The target is a viral DNA polymerase I, possibly a single domain of it.

Target sequence: MTIQTNVLNLTENEKKSGFQILETLEKGHFRDTLEDAINGGKMSDAERQTLRCVLNNIADTQPSLFKVHNDFIFALMVFSGI

Starting antibody Fv, with heavy (HC) and light (LC) chains each numbered sequentially: VH: QVQLQESGPGLVKPSETLSLTCTVSGFSVSGDLWHWVRQAPGKGLEWLGVITSDGRTYYNTPFTSRLTISVDTSKNQFSLKLSSVTAADTAVYYCAYMEGLYPDHWGQGTLVTVSS VL: EIVLTQSPDFQSVTPKEKVTITCRASQSVLGFLHWYQQKPDQSPKLLIKHAKKLESGIPSRFSGSGSGTDFTLTINSLEAEDAATYYCQQSRVLPLTFGQGTKLEIK

Predicted starting complex, target first:
């Protein structure tokens, strides 16, 4: 049985990548939600959905970040895909 | 430029463990995300699992009890072990590097046949 | 798990024709759909990422469209070297899944 977590668990390198991506986002709900997740905040189902929208926005506007921050992007995909 | 090469025995007996190694050049295995994908003869592609940069593994559901993916940083290799194999595990096995959310660098593939 | 269904399974085509391959997802994958080409005895090769973005080094006759559940790969003016099997792949959720493939052959 798998215990489901509502906290995005990141390595130190993944956190660095996350903060670098955060700096590219406009101020607002997307950025605030991502920052809270990187800092270990508990994420509701609605907030996980917001994180998937962040991924989609990055794919549309800044796709090169997927290559540069591969490990963080994958961690976020796994976490937000529920 | 990243290059990946699968190696291992091409024939494995039923109930034994299939063991493959992916040798990576041009990139450190400890710094990125590495996948195994297989393709049964005449069939489509099936994702098996991934090892992340921090050593976490995620396996496709049918394989969670039989599959182990691991990394040997001293040899710049990552590997696959699939226990208790049957004829249904006969396939070409690919290692792959994932850039972003999609595997985009693939090894050449190696056929493994499960047969008495 | 998200099932990807491609159409057609097989198509015999004449060089210079326009070819259209579709991929339908059992639930929305947003824009997280990718296309691969696999020639006989070769590994898959990425053509299109994120539904519409052409991978570097891929000829401009290849294009992708769609979002959500319905996606299309188009080959404008098919060339003989395009005879291959084509796969879609989604990356919205684990497990990563592939379509069953579409085989193109030259008449």
């Amino acid at each position: 049985m798998t215990i489901q977590t509502n906290v995005l668990n990141l390595t130190e390198n993944e956190k660095k990548s996350g903060f670098q991506i955060l700096e590219t986002l406009e101020k607002g709900h997307f950025r605030d939600t991502l920052e809270d997740a990187i800092n270990g905040g508990k994420m509701s189902d609605a907030e996980r959905q917001t994180l998937r929208c962040v991924l989609n926005n990055i794919a549309d506007t800044q796709p090169s970040l997927f290559k540069v921050h591969n490990d963080f992007i994958f961690a976020l995909m796994v976490f937000s895909g529920i | 430029q990243v290059q990946l090469q699968e190696s291992g025995p091409g024939l494995v007996k039923p109930s034994e463990t299939l063991s493959l190694t992916c040798t990576v050049s041009g990139f450190s295995v400890s710094g990125d995300l590495w996948h195994w994908v297989r393709q049964a003869p005449g069939k489509g592609l099936e994702w098996l699992g991934v090892i992340t940069s921090d050593g976490r593994t995620y396996y496709n559901t049918p394989f969670t009890s039989r599959l182990t993916i691991s990394v040997d940083t001293s040899k710049n290799q990552f590997s696959l072990k699939l226990s208790s194999v049957t004829a249904a595990d006969t396939a070409v096995y690919y290692c792959a590097y994932m850039e972003g959310l999609y595997p985009d660098h693939w090894g050449q593939g190696t056929l493994v046949t499960v047969s008495s | 798990e998200i099932v990807l269904t491609q159409s057609p399974d097989f198509q015999s085509v004449t060089p210079k024709e326009k070819v259209t391959i579709t991929c339908r997802a059992s639930q929305s994958v947003l824009g997280f759909l990718h296309w691969y080409q696999q020639k006989p005895d070769q590994s898959p090769k990425l053509l299109i990422k994120h539904a519409k973005k052409l991978e570097s080094g891929i000829p401009s006759r290849f294009s992708g469209s769609g979002s959500g559940t319905d996606f299309t790969l188009t080959i404008n003016s098919l060339e003989a070297e395009d005879a291959a099997t084509y796969y879609c792949q989604q990356s919205r959720v684990l497990p990563l899944t592939f379509g069953q493939g579409t085989k193109l052959e030259i008449k």

Every structure and outcome here is a computed prediction, with no laboratory measurement behind it.

## Trial 1

Q: Does LC L30T strengthen or weaken the complex with the target?

A: It weakens the predicted complex greatly. LC L30 rests against target R52, and with threonine no reliable pose emerges, suggesting that the longer, nonpolar side chain matters. The starting design remains the current lead.

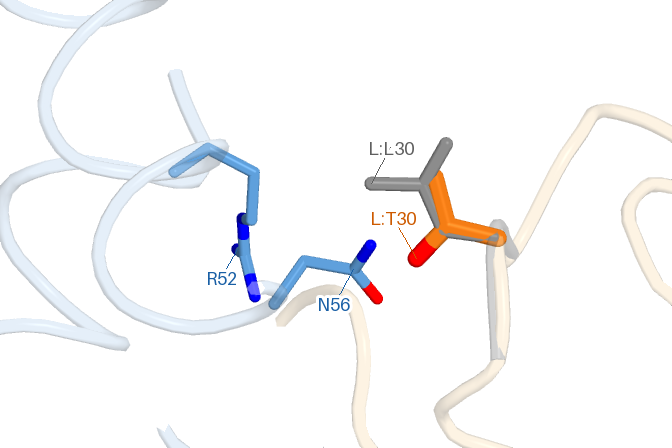
LC L30T laid onto the earlier pose near target R52 and N56, with the old side chain gray, the new one orange and target residues blue. Each close-up shows one of several predicted models, with close polar atoms joined by dashes; the text goes by what most predictions agree on, which may be fewer bonds.

## Trial 2

Q: Put plainly, does HC D32Y help or harm binding?

A: Neither, really, as modelled. Aspartate hydrogen-bonds to target N70, which tyrosine only grazes, and LC R92 loses its backbone hydrogen bond to target R52. Those bonds seem dispensable here, but the substitution is not kept.

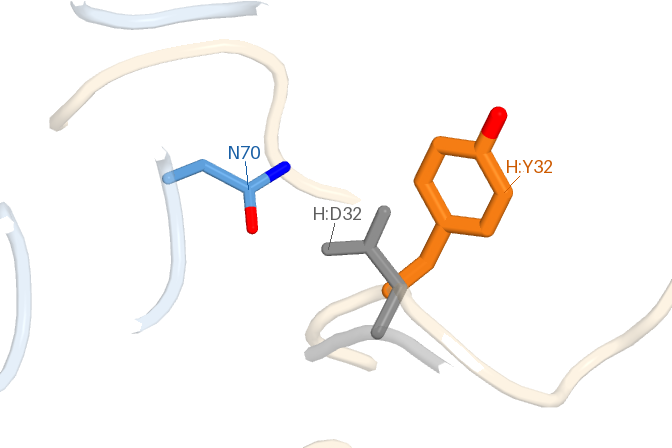
HC D32Y beside target N70.

## Trial 3

Q: With HC Y58R/G100D and LC R92S, would the binder hold on more firmly?

A: No, far less firmly, by prediction. In the current lead, HC Y58 covers target F74 and V78, the HC G100 backbone hydrogen-bonds to target N70, and LC R92 meets target R52. The variant cannot be placed with confidence, and no single substitution can be blamed.

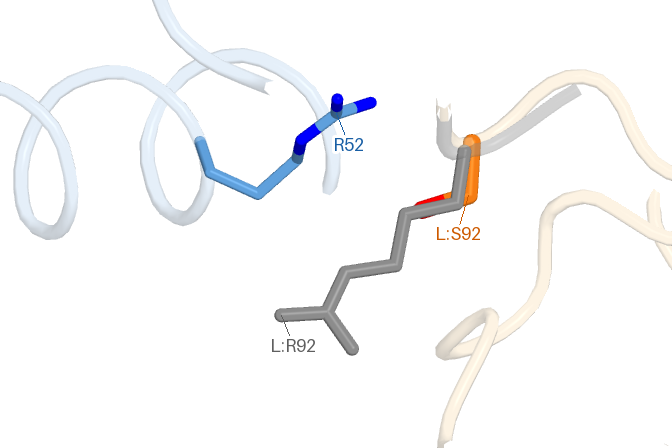
LC R92S laid onto the earlier pose beside target R52.

## Trial 4

Q: Is the complex stronger or weaker with LC F32V?

A: Much weaker, as computed. The phenylalanine lies against target R52, L55 and N56. Valine is probably too short to span that surface, though its pose is too uncertain to tell.

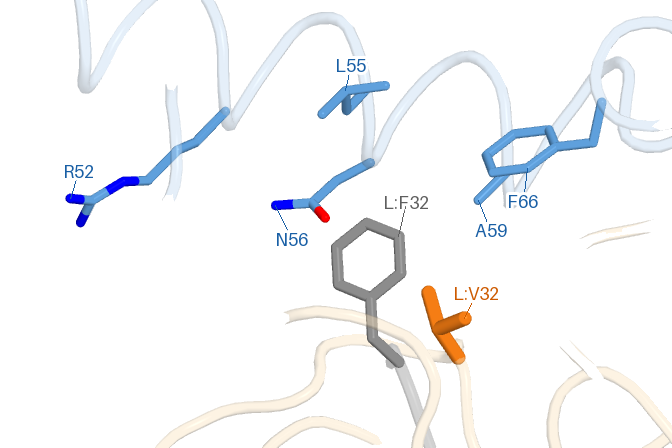
LC F32V with target R52, L55, N56, A59 and F66.

## Trial 5

Q: Does HC D54S with LC G31R/R92M help or harm binding?

A: It helps predicted binding, and this variant becomes the current lead. Where glycine hardly reaches target N56, LC R31 hydrogen-bonds to it, lies along target A59 and forms a salt bridge with target D60. HC S54 removes a negative charge near target E14, while LC M92 stays against target R52 without opposing its charge.

Better charge matching plausibly outweighs the lost hydrogen bonds, from HC S53 to target D71 and from the LC 92 backbone to target R52. The credit belongs to the set.

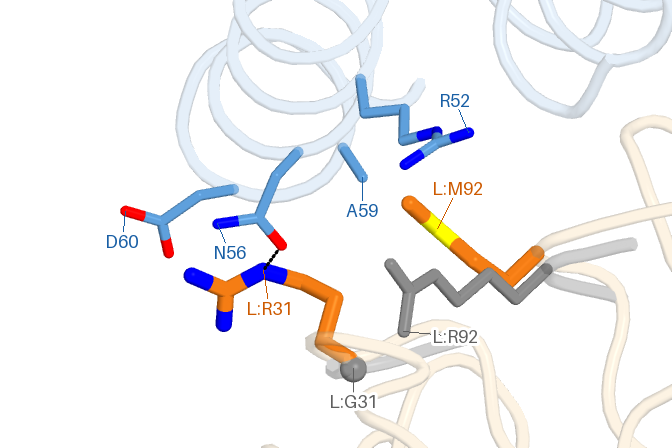
LC G31R/R92M with target R52, N56, A59 and D60.

## Trial 6

Q: Would HC V50L/Y97N with LC S91D give a firmer hold?

A: No, the modelled hold is far looser. HC 50 still meets target F74, HC 97 shifts from skimming target N70 to skimming K67, and HC D32 trades its hydrogen bond with target N70 for a salt bridge with K67. LC D91 puts a charge beside nonpolar target M77, a possible cost that this trial cannot isolate.

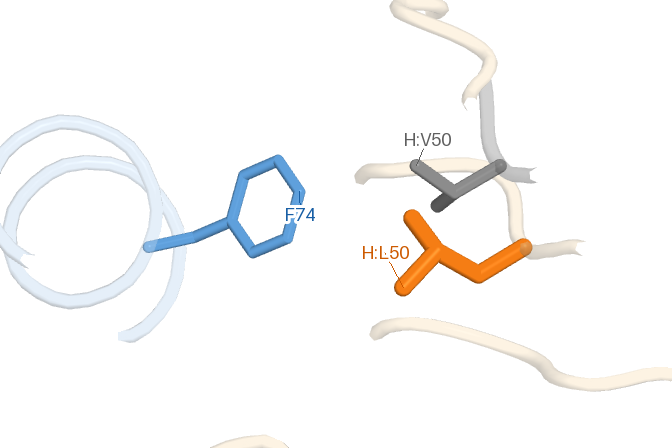
HC V50L beside target F74.

## Trial 7

Q: Does LC S91L strengthen or weaken the complex?

A: It strengthens the predicted complex and joins the current lead. Serine scarcely reaches target M77, whereas leucine settles against both F74 and M77, apparently filling out a hydrophobic contact.

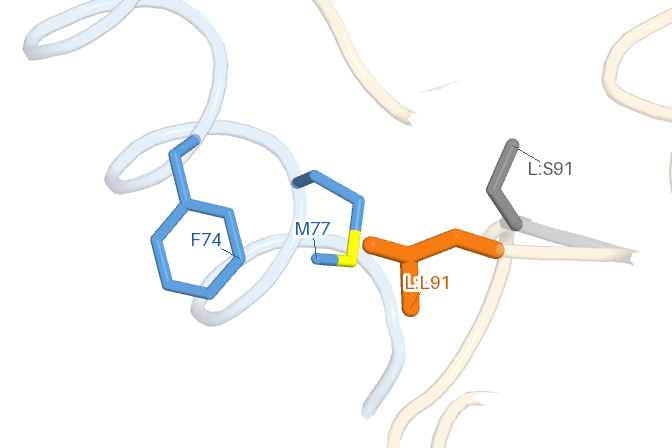
LC S91L with target F74 and M77.

## Trial 8

Q: Is binding helped or harmed by HC T52F/S53R with LC L91Y?

A: Badly harmed, the prediction says. Beforehand, HC T52 and LC L91 both press on target F74, and HC S53 sits near target E14 and D71. The larger replacements may crowd this area, but there is no dependable pose to confirm that or separate their effects.

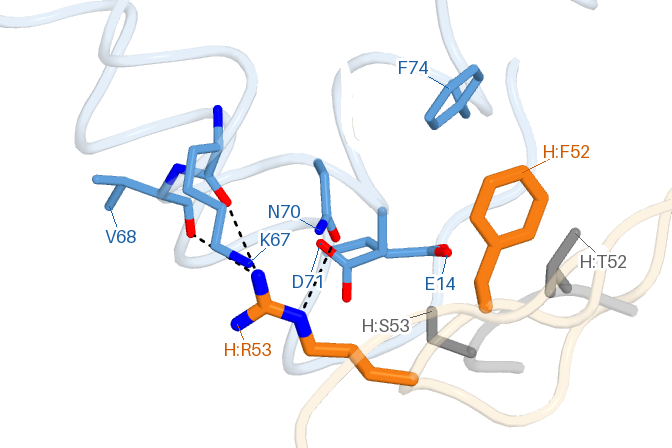
HC T52F/S53R with target E14, K67, V68, N70, D71 and F74.

## Trial 9

Q: Would the binder grip more firmly with LC F32N?

A: No, its computed grip is far weaker. The ring spans target L55, N56, A59 and F66 in the current lead, while asparagine merely brushes A59. HC hydrogen bonds to target N70 also disappear. Together with the valine result, this suggests a need for a broad nonpolar side chain.

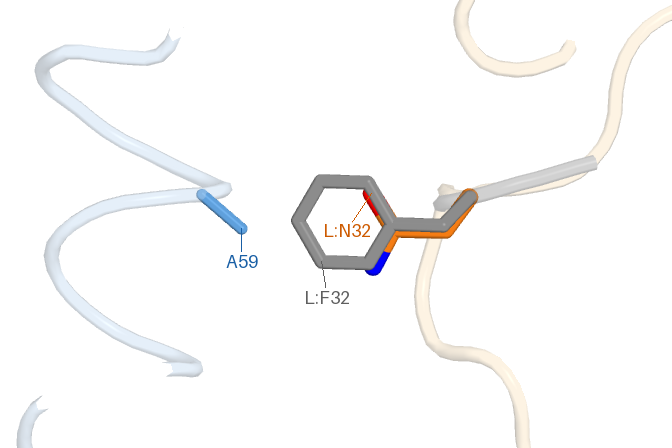
LC F32N near target A59, with the old binder laid onto the new pose.

## Trial 10

Q: Does HC S54N make the complex stronger or weaker?

A: Weaker, as predicted. Serine only skims target T11 and E14. Asparagine leans on T11, but the HC M98 backbone loses its hydrogen bond to target N70, so the added bulk may nudge the binder out of position.

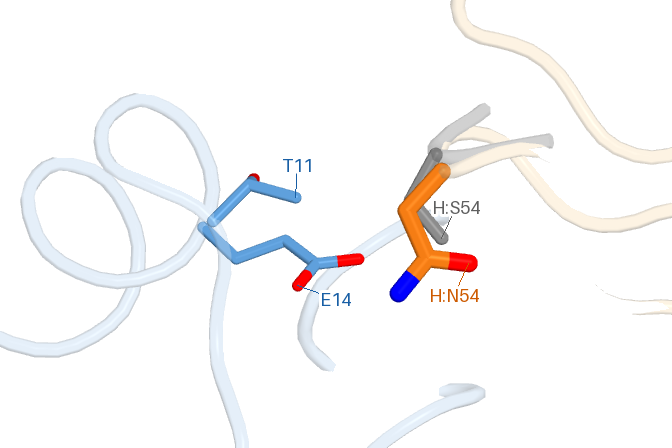
HC S54N with target T11 and E14.

## Trial 11

Q: In plain terms, does LC M92W help or harm?

A: It harms predicted binding severely. Methionine contacts target R52, and tryptophan adds L55, N56 and a backbone hydrogen bond to R52. Meanwhile, HC D32 and M98 lose their bonds to target N70, and HC L101 leaves target I73. The large ring seems to gain local contact at the expense of the overall fit.

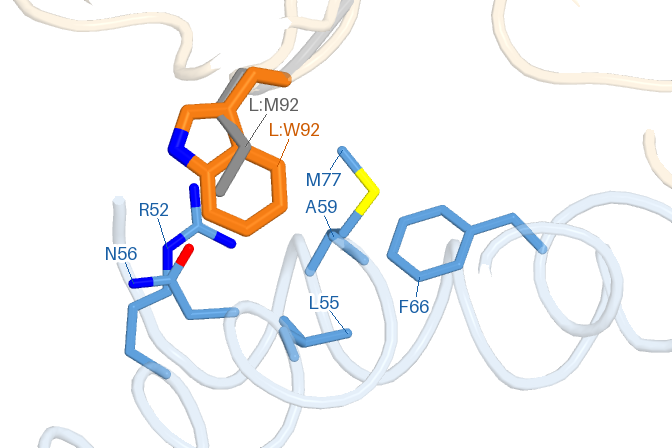
LC M92W near target R52, L55 and N56, with the old binder laid onto the new pose.

## Trial 12

Q: Would LC L91N tighten the binder's hold?

A: No, it is expected to loosen it greatly. Leucine's packing against target F74 and M77 dwindles to a faint touch on M77, and HC M98 loses its bond to target N70. Like serine, polar asparagine appears poorly matched to this greasy patch.

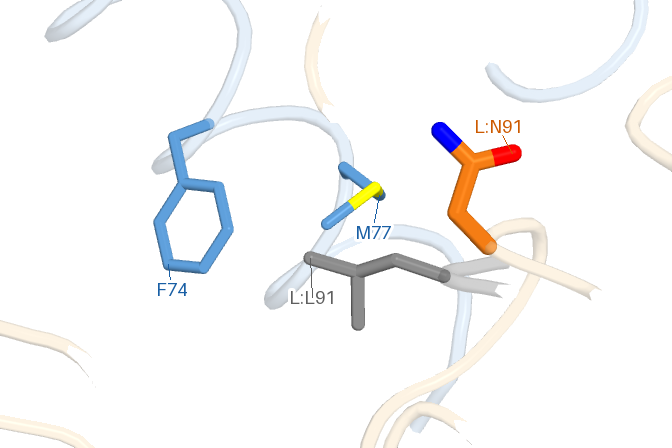
LC L91N with target F74 and M77.

## Trial 13

Q: Does HC P103L strengthen or weaken the complex?

A: It greatly strengthens the modelled complex and enters the current lead. Neither residue makes lasting contact with the target, so direct contacts do not explain the gain. Elsewhere, HC S53 regains its hydrogen bond to target D71, LC R31 adds a backbone bond to target N56, and LC L94 slips off target F74. Removing proline may let CDR-H3 settle differently.

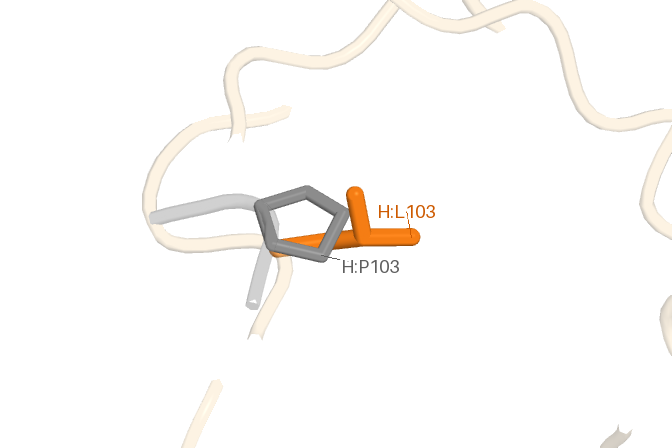
HC P103L, with no target residue close enough to be drawn.

## Trial 14

Q: Does LC L94D help binding or harm it?

A: It does great harm in the prediction, leaving no trustworthy pose. Leucine nestles against target M77 and V78, nonpolar neighbours that would probably do little to compensate a buried carboxylate.

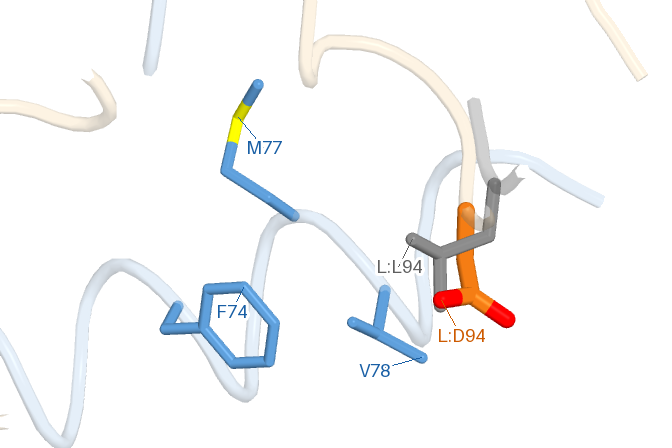
LC L94D with target F74, M77 and V78.

## Trial 15

Q: With LC V93Y, would the binder hold on more firmly?

A: No, about as firmly as before, as computed. Valine lightly touches target M77 and G81, while tyrosine lies against R52 and G81 and hydrogen-bonds to R52. The extra contact brings no clear benefit, and the current lead keeps valine.

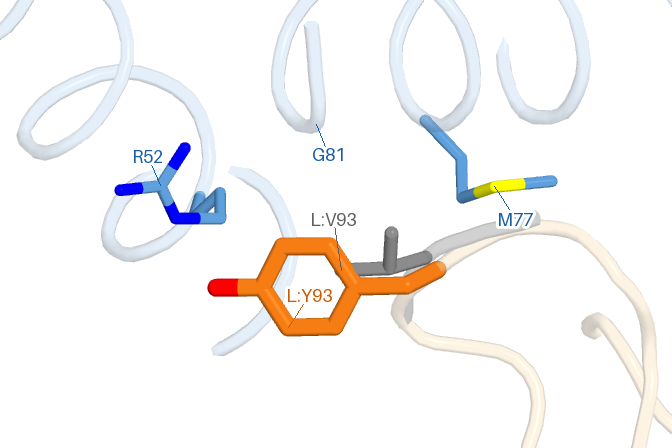
LC V93Y with target R52, M77 and G81.

## Trial 16

Q: Is the complex strengthened or weakened by HC S54R?

A: Sharply weakened, by prediction. Arginine presses on target T11, which serine only grazes, and forms no salt bridge with nearby E14. HC R56 loses its hydrogen bond to the target N9 backbone, and LC R31 its backbone bond to target N56. As with asparagine, extra size seems unwelcome.

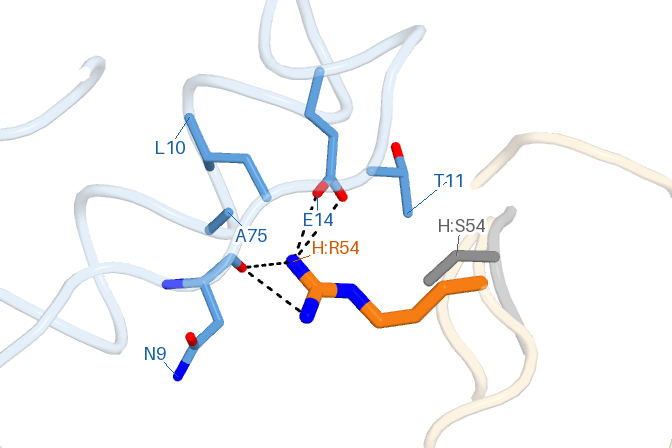
HC S54R with target N9, L10, T11, E14 and A75.

## What this target wants

The best design in the series carries HC D54S/P103L and LC G31R/S91L/R92M. It ranks far above the start, with a confidently predicted interface.

Final sequence: VH: QVQLQESGPGLVKPSETLSLTCTVSGFSVSGDLWHWVRQAPGKGLEWLGVITSSGRTYYNTPFTSRLTISVDTSKNQFSLKLSSVTAADTAVYYCAYMEGLYLDHWGQGTLVTVSS VL: EIVLTQSPDFQSVTPKEKVTITCRASQSVLRFLHWYQQKPDQSPKLLIKHAKKLESGIPSRFSGSGSGTDFTLTINSLEAEDAATYYCQQLMVLPLTFGQGTKLEIK

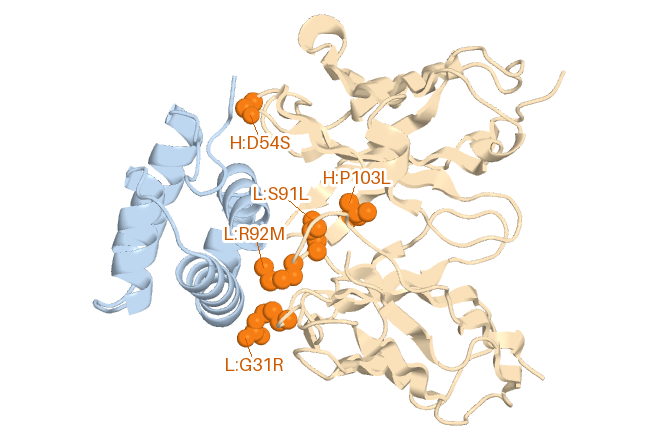
The whole final complex, with the target pale blue, the binder pale orange and side chains that differ from the start as orange spheres.

The predictions favor hydrophobic cover over target F74, M77 and V78, supplied by leucines at LC 91, LC 94 and HC 101 alongside HC L33, V50, Y58 and M98. On the target surface from R52 to F66, they favor leucine at LC 30 and an aromatic ring at LC 32.

Around this core, they favor matched charges: LC R31 facing target D60, with neutral LC M92 and small HC S54 near target R52 and E14, though these were introduced together. HC R56 pairs with target E14, and hydrogen bonds reach target N70 and D71. Away from the contact surface, leucine is preferred to proline at HC 103.

The predictions argue against polar or charged replacements at LC 91 and 94, smaller side chains at LC 30 and 32, tryptophan at LC 92 and added bulk at HC 54.